Changes to a nanobody designed against holo-[acyl-carrier-protein] synthase

The target is holo-[acyl-carrier-protein] synthase from Chloroflexota.

Target sequence: MKIASGVDLVEIERFESALSRHGNRLLERVFTTAELEEAGNHPASLAARFAAKEAVAKALGTGIGPVSWREIEIRRGSARQPLLSLHGAAAQLSADLGLVHWSISLSHSQETAVAVAFAVGD

Starting nanobody, numbered sequentially along the chain: QVQLVESGGGLVQAGGTLKLSCAASGSISSISVLAWYRQAPGKQRELVASIGQSGYTEYADSVKGRFTISKDNAENTLYLRMNSLKPEDTAVYYCKARKWKNLRFYSYWGQGTQVTVSS

Predicted complex (target, then binder):
């Protein structure tokens, strides 16, 4: 049985400053249209998704670079649970590593967003 | 404020082609996301395709390979070319613009255009 994990913390104020400075370029580079729709007008929700993408990339062992931000898509399920969808190089890498089942969790306070990612395979 | 007006809908037989247009009242070059949504009778509105400010596109799995989203910044118009239409594509199609400003999204919707695909 193979197990991988990753965790990431994002300071919401710094994330908001980056949004203010870079605006739409940052949003377009990092998030899918569905992610932006689901996060609404809540910068903390975007920060949590940003942390989740970093956590998944750490669990894959590469960080962002060999896999891109948009290839790690964080959606919201019908029970409000975060759902991971991997695409492109991220999906291929997950398959190559034999990581079959993923679980992610996101949370935030007023100041910090955090995300954890776990993956298991046979 | 951005006003959006859809056109190009109609009745078409399965396998056919339609091109939808969405004319904007102002410049679309600064719009963060332009998108087509659709709503079939009794169903929730769903994203069909989107195009970002840089031209990056996304498609719903149900339409990949059949639909093409595009925009013309000079004409302030968003397009959806729909090929190989199926009866399940029958819906009201809505144009949406989403603008990022002051750490906030502002959304603008058109009134919709009906697409009906007969078997």
């Amino acid at each position: 049985m193979k197990i991988a994990s990753g965790v990431d913390l994002v300071e919401i104020e710094r994330f908001e400053s980056a949004l203010s400075r870079h605006g739409n370029r940052l949003l377009e580079r990092v998030f899918t249209t569905a992610e932006l729709e689901e996060a609404g007008n809540h910068p903390a929700s975007l920060a949590a998704r940003f942390a989740a993408k970093e956590a998944v990339a750490k669990a894959l062992g590469t960080g962002i670079g060999p896999v891109s931000w948009r290839e790690i898509e964080i959606r919201r399920g019908s029970a409000r649970q975060p759902l991971l969808s991997l695409h492109g190089a991220a999906a291929q890498l997950s398959a190559d590593l034999g990581l079959v089942h993923w679980s992610i969790s996101l949370s935030h306070s007023q100041e910090t967003a955090v995300a954890v990612a776990f993956a298991v395979g046979d | 404020q951005v006003q959006l007006v859809e056109s190009g809908g109609g009745l078409v037989q399965a396998g056919g082609t339609l091109k939808l247009s969405c004319a904007a009242s102002g410049s679309i070059s600064s719009i963060s996301v332009l998108a087509w949504y659709r709503q079939a009778p009794g169903k929730q509105r769903e994203l069909v395709a989107s195009i970002g400010q840089s031209g990056y596109t996304e498609y719903a799995d149900s339409v990949k390979g059949r639909f093409t989203i595009s925009k013309d910044n000079a004409e302030n118009t968003l397009y959806l070319r729909m090929n190989s239409l199926k009866p399940e594509d029958t819906a009201v199609y809505y144009c949406k613009a989403r603008k990022w400003k002051n750490l906030r999204f502002y959304s603008y919707w058109g009134q919709g255009t009906q697409v009906t695909v007969s078997s």

None of these binders has been made or assayed; all structures and effects on binding are computed predictions.

The first mutant changes glutamine 53 to tyrosine in the binder's CDR2. Gln53 hydrogen-bonds to the target's Asn24 and makes a backbone hydrogen bond with its Glu28. The predicted effect is to improve binding, and this mutant becomes the incumbent. Tyr53 keeps the backbone bond and lies against Asn24, while the binder's Ser30 gains a backbone bond to Asn24 and its Trp100 reaches the target's Leu46. The ring probably covers this helical surface better than the amide does.

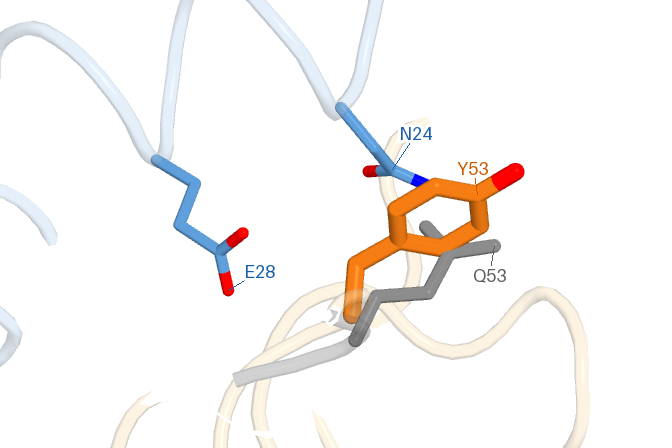
Glutamine 53 to tyrosine beside Asn24 and Glu28, with the old side chain gray, the new one orange and target residues blue. The close-ups each come from a single predicted structure, whose polar contacts are dashed; only those that persist from model to model count as bonds in the text.

The next mutant changes glycine 55 to proline in CDR2, where the glycine only grazes the target's Glu28. It is predicted to be strongly affinity-lowering. Pro55 makes no lasting contact, and the binder's Leu47 and Phe105 lose their packing on the target's Thr33 and Leu27, respectively. Proline may forbid a backbone conformation that the loop needs.

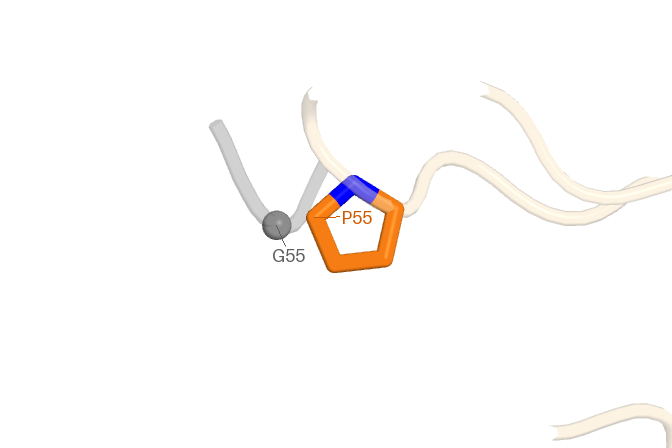
Glycine 55 to proline, with no target residue near enough to be drawn.

Serine 54 to leucine alters a CDR2 residue that hydrogen-bonds to the target's Glu28 through both side chain and backbone. With this change, the modelled binder appears to hold the target about as tightly, and the incumbent stays. Leu54 keeps the backbone bond and packs against Arg25 and Glu28, and the binder's Gly55 and Tyr56 add backbone bonds to Glu28. These gains plausibly offset the lost hydroxyl.

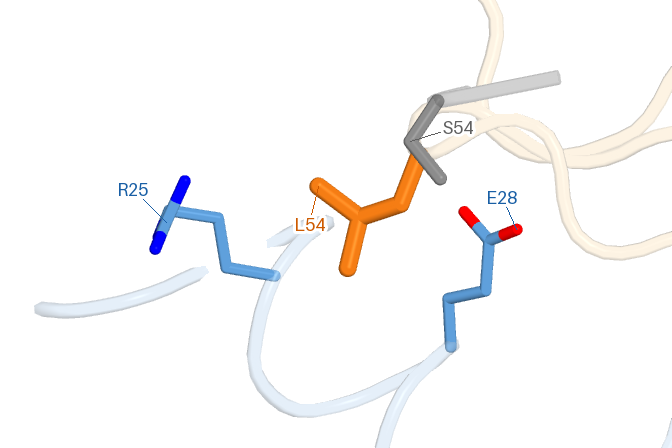
Serine 54 to leucine, with the target's Arg25 and Glu28.

Tyrosine 53 to glutamate replaces the ring resting on the target's Asn24. This change weakens predicted affinity and is dropped. Glu53 hydrogen-bonds to Asn24 and retains the backbone bond with Glu28, but the binder's Ser30 and Ser32 both lose their bonds to Asn24. Removing the ring and placing a negative charge near Glu28 may each contribute.

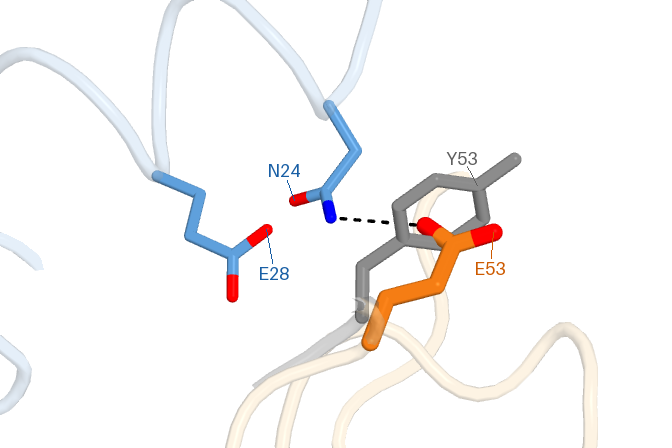
Tyrosine 53 to glutamate, with the target's Asn24 and Glu28.

Leucine 103 to serine falls in CDR3, where the leucine lies against the target's Glu16 and Leu19. Incorporating it is expected to boost affinity, and the mutant becomes the incumbent. Ser103 touches only Glu16. Elsewhere, the binder's Tyr53 gains packing on Glu28 and its Val33 on Glu37, while some packing around the target's Thr33 is lost. A small polar residue may suit the neighboring carboxylate better than a hydrophobic one.

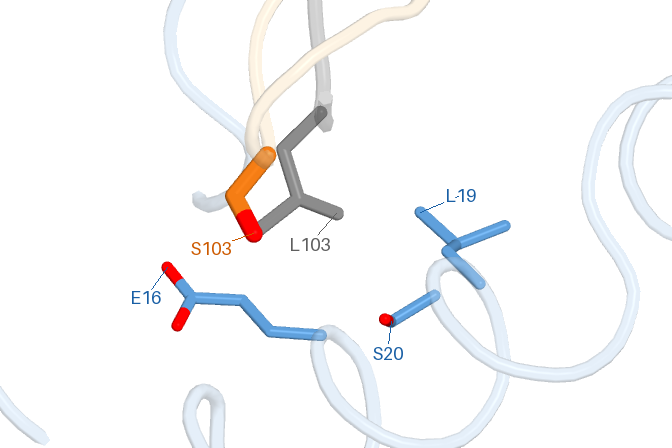
Leucine 103 to serine, with the target's Glu16, Leu19 and Ser20.

Tyrosine 53 to arginine removes a ring that now contacts the target's Asn24 and Glu28. Against the incumbent, predicted binding is far weaker. No reliable pose emerges, so new contacts cannot be assigned. Although arginine could in principle pair with Glu28, a long, flexible, charged chain seems a poor substitute for the flat ring.

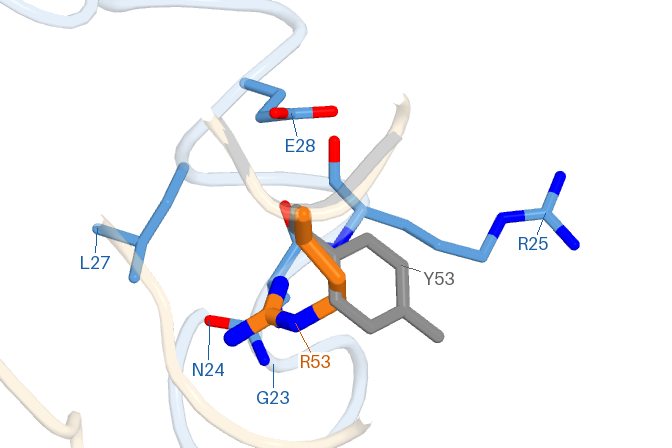
Tyrosine 53 to arginine laid onto the earlier design's pose, near the target's Asn24, Arg25 and Glu28.

Serine 32 to arginine alters a CDR1 residue that hydrogen-bonds to the target's Asn24. The computed effect is to reduce binding sharply. This mutant also lacks a dependable pose and is discarded. A site where serine already reaches the target helix may have too little room for arginine.

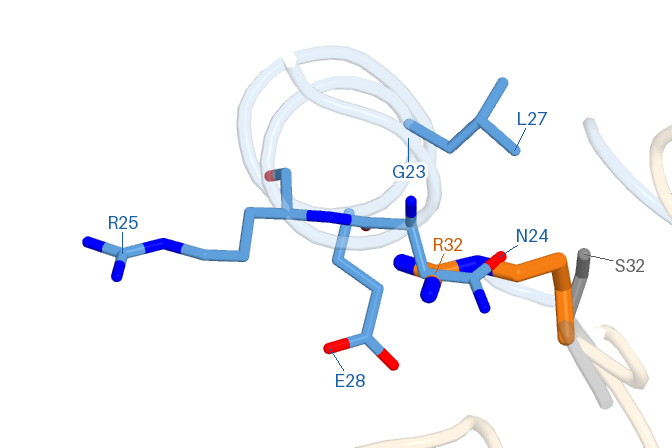
Serine 32 to arginine laid onto the earlier design's pose, near the target's Gly23, Asn24 and Leu27.

Tyrosine 56 to histidine shrinks a CDR2 ring that leans on the target's Glu28 and Arg70. The mutant is predicted to be affinity-preserving and does not displace the incumbent. His56 stays against Arg70 but no longer packs on Glu28, which suggests that the latter contact contributes little.

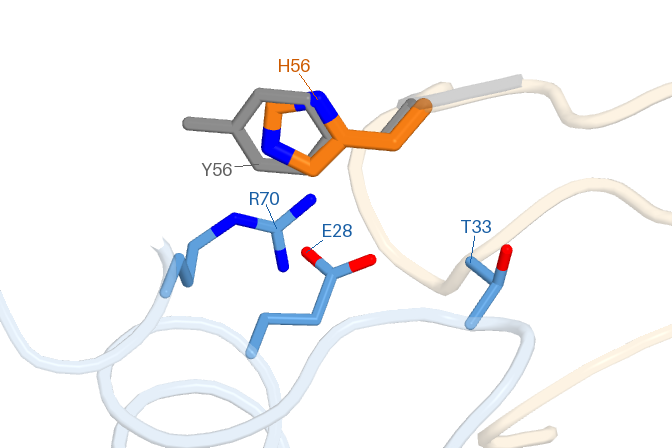
Tyrosine 56 to histidine, with the target's Glu28, Thr33 and Arg70.

Serine 107 to phenylalanine enlarges a CDR3 residue that just brushes the target's Asn41. With it, the modelled binder appears to bind about as tightly, and the incumbent is kept. Phe107 packs on the loop residues Gly40 and Asn41, but the binder's Arg98 loses its hydrogen bond to Asn41, and Tyr53 and Trp100 shed some packing. Gains and losses probably cancel.

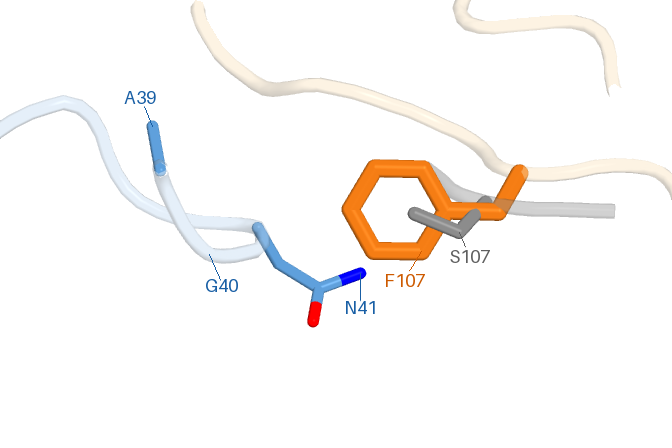
Serine 107 to phenylalanine, with the target's Ala39, Gly40 and Asn41.

Serine 107 to aspartate puts a charge in place of the same serine at the fringe of the target's Asn41. This change improves predicted affinity and is carried forward. Asp107 itself still hardly meets Asn41. The binder's Glu58 and Lys96 gain packing on the target's Thr33 and Glu37, respectively, while Ser50, Arg98 and Phe105 each lose a contact. These shifts do not clearly explain the gain, which may be indirect.

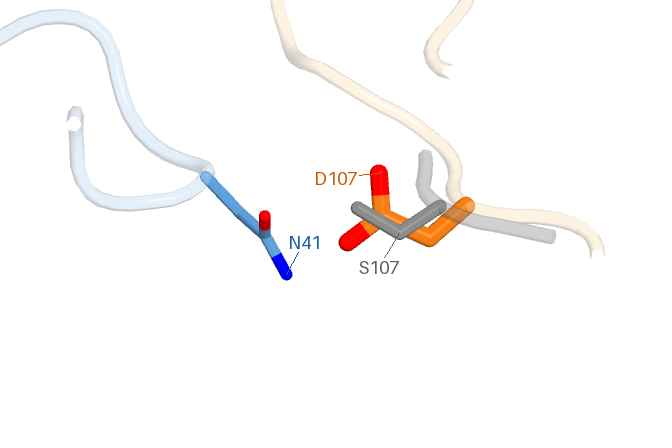
Serine 107 to aspartate, with the target's Asn41.

Tyrosine 53 to arginine is next applied to the incumbent carrying Asp107, in which the tyrosine still contacts the target's Asn24 and Glu28. Incorporating it is expected to reduce affinity greatly, and Tyr53 is retained. The binder adopts a different pose, with Arg53 forming a salt bridge to the target's Glu16 and hydrogen-bonding to and packing on His42. These contacts apparently cannot make up for leaving the original arrangement, which the tyrosine seems to help anchor.

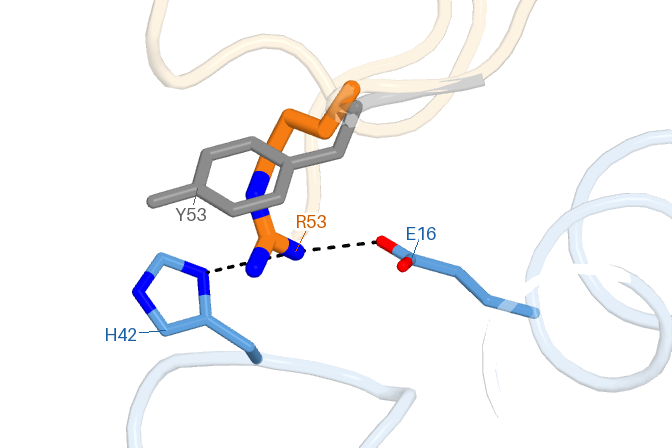
Tyrosine 53 to arginine with the old binder laid onto the new pose, beside the target's Glu16 and His42.

Serine 103 to asparagine alters a residue that, in the incumbent, both touches and hydrogen-bonds to the target's Glu16. The two designs are predicted to bind about equally, so serine stays. Asn103 makes only glancing contact with Glu16, Leu19, Ser20 and Pro43. The hydrogen bond thus looks dispensable, and the advantage over leucine may lie more in polarity than in any one bond.

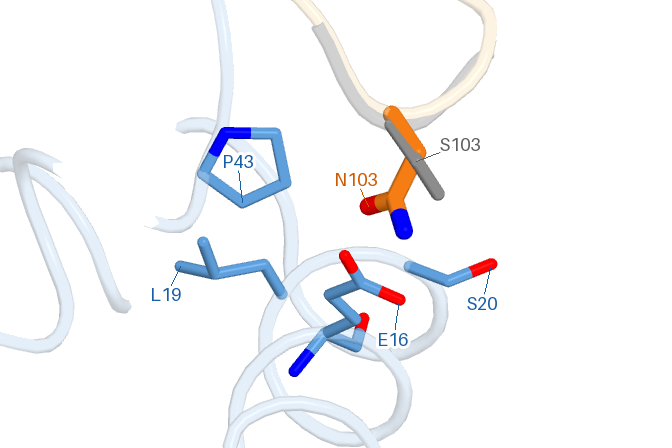
Serine 103 to asparagine, with the target's Glu16, Leu19, Ser20 and Pro43.

Tyrosine 56 to arginine replaces the ring lying against the target's Glu28 and Arg70. It does essentially nothing to computed binding and is not adopted. Arg56 forms a salt bridge with Glu28 and still packs on Arg70, bringing two positive charges together. Attraction and repulsion may balance, and the histidine mutant likewise points to a tolerant position.

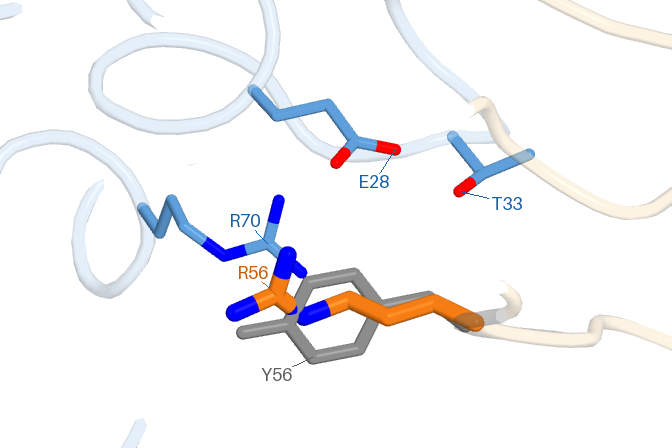
Tyrosine 56 to arginine, with the target's Glu28, Thr33 and Arg70.

Valine 33 to tryptophan enlarges a CDR1 residue seated against the target's Thr33, Leu36 and Glu37. The mutant is predicted to be strongly affinity-lowering. Trp33 keeps contact with Thr33 and Glu37 but not Leu36, and the binder's Tyr53 and Tyr56 both stop packing on Glu28. The indole is probably too bulky here and may lever CDR2 away from its seat.

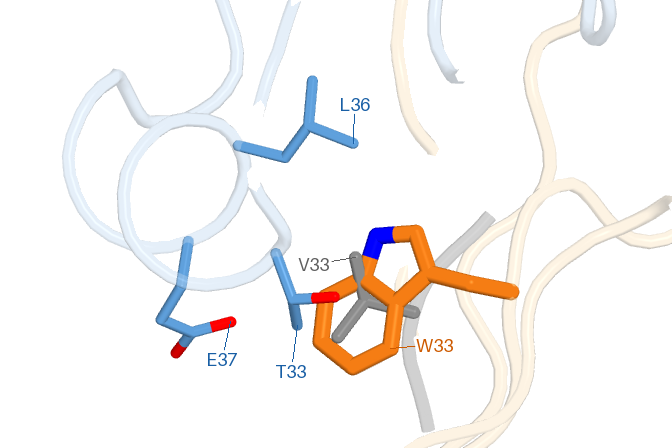
Valine 33 to tryptophan, with the target's Thr33, Leu36 and Glu37.

Tyrosine 106 to valine alters a CDR3 residue with no persistent target contact. With this change, the modelled binder appears to bind about as tightly, and the incumbent stands. Val106 also stays clear of the target. The binder's Arg98 gains a bond to the backbone of Glu37 and its Arg104 loses packing on Asn41, small adjustments consistent with a position outside the interface.

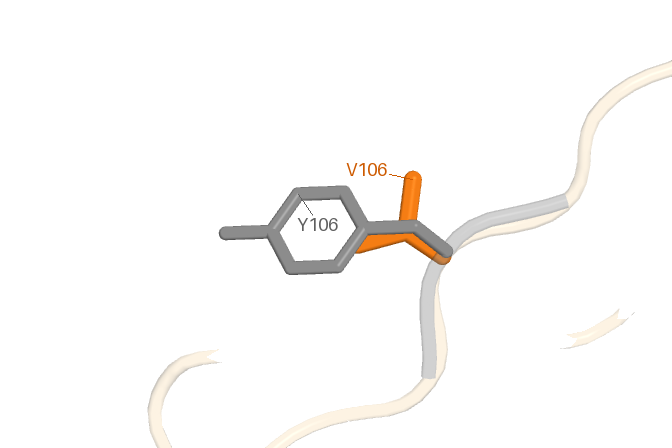
Tyrosine 106 to valine, with no target residue near enough to be drawn.

The best design overall carries glutamine 53 to tyrosine, leucine 103 to serine and serine 107 to aspartate. It is predicted to bind far better than the starting nanobody, and its interface is modelled with confidence.

Final sequence: QVQLVESGGGLVQAGGTLKLSCAASGSISSISVLAWYRQAPGKQRELVASIGYSGYTEYADSVKGRFTISKDNAENTLYLRMNSLKPEDTAVYYCKARKWKNSRFYDYWGQGTQVTVSS

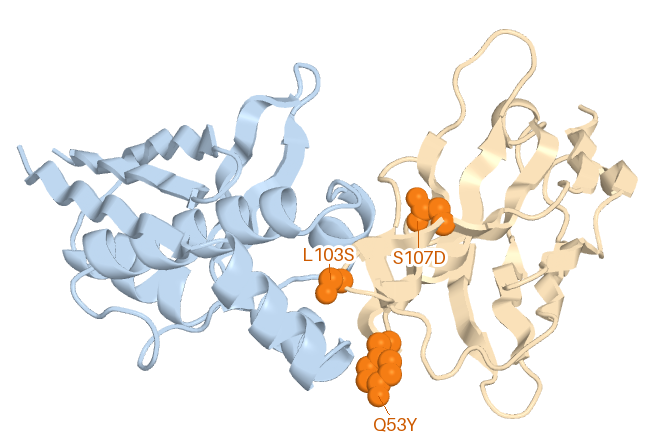
The whole final complex, with the target pale blue, the binder pale orange and the side chains that differ from the start as orange spheres.

For this target, the predictions favor a binder that fits closely over the helical surface around Asn24 and Glu28. Among the residues tried, tyrosine suits binder position 53 best, with small residues nearby: serine at 32 to bond with Asn24 and glycine at 55 in the loop. A compact valine at 33 suits the target's Thr33, Leu36 and Glu37. A modest polar side chain is preferred at 103, beside Glu16, and aspartate at 107, for reasons that remain unclear.

Other contacts in the final model come from binder residues that were never varied, so their importance is inferred. Trp100 and Phe105 cover a hydrophobic patch that includes the target's Leu19, Leu27 and Leu46. Tyr37 and Lys96 engage its Glu37, and Arg98 bonds to Asn41 and the nearby backbone.

Binder positions 54, 56 and 106 tolerate the changes tried, and an added salt bridge or extra packing does not by itself raise predicted affinity. The predictions argue against either charge at 53, proline at 55, arginine at 32 and tryptophan at 33.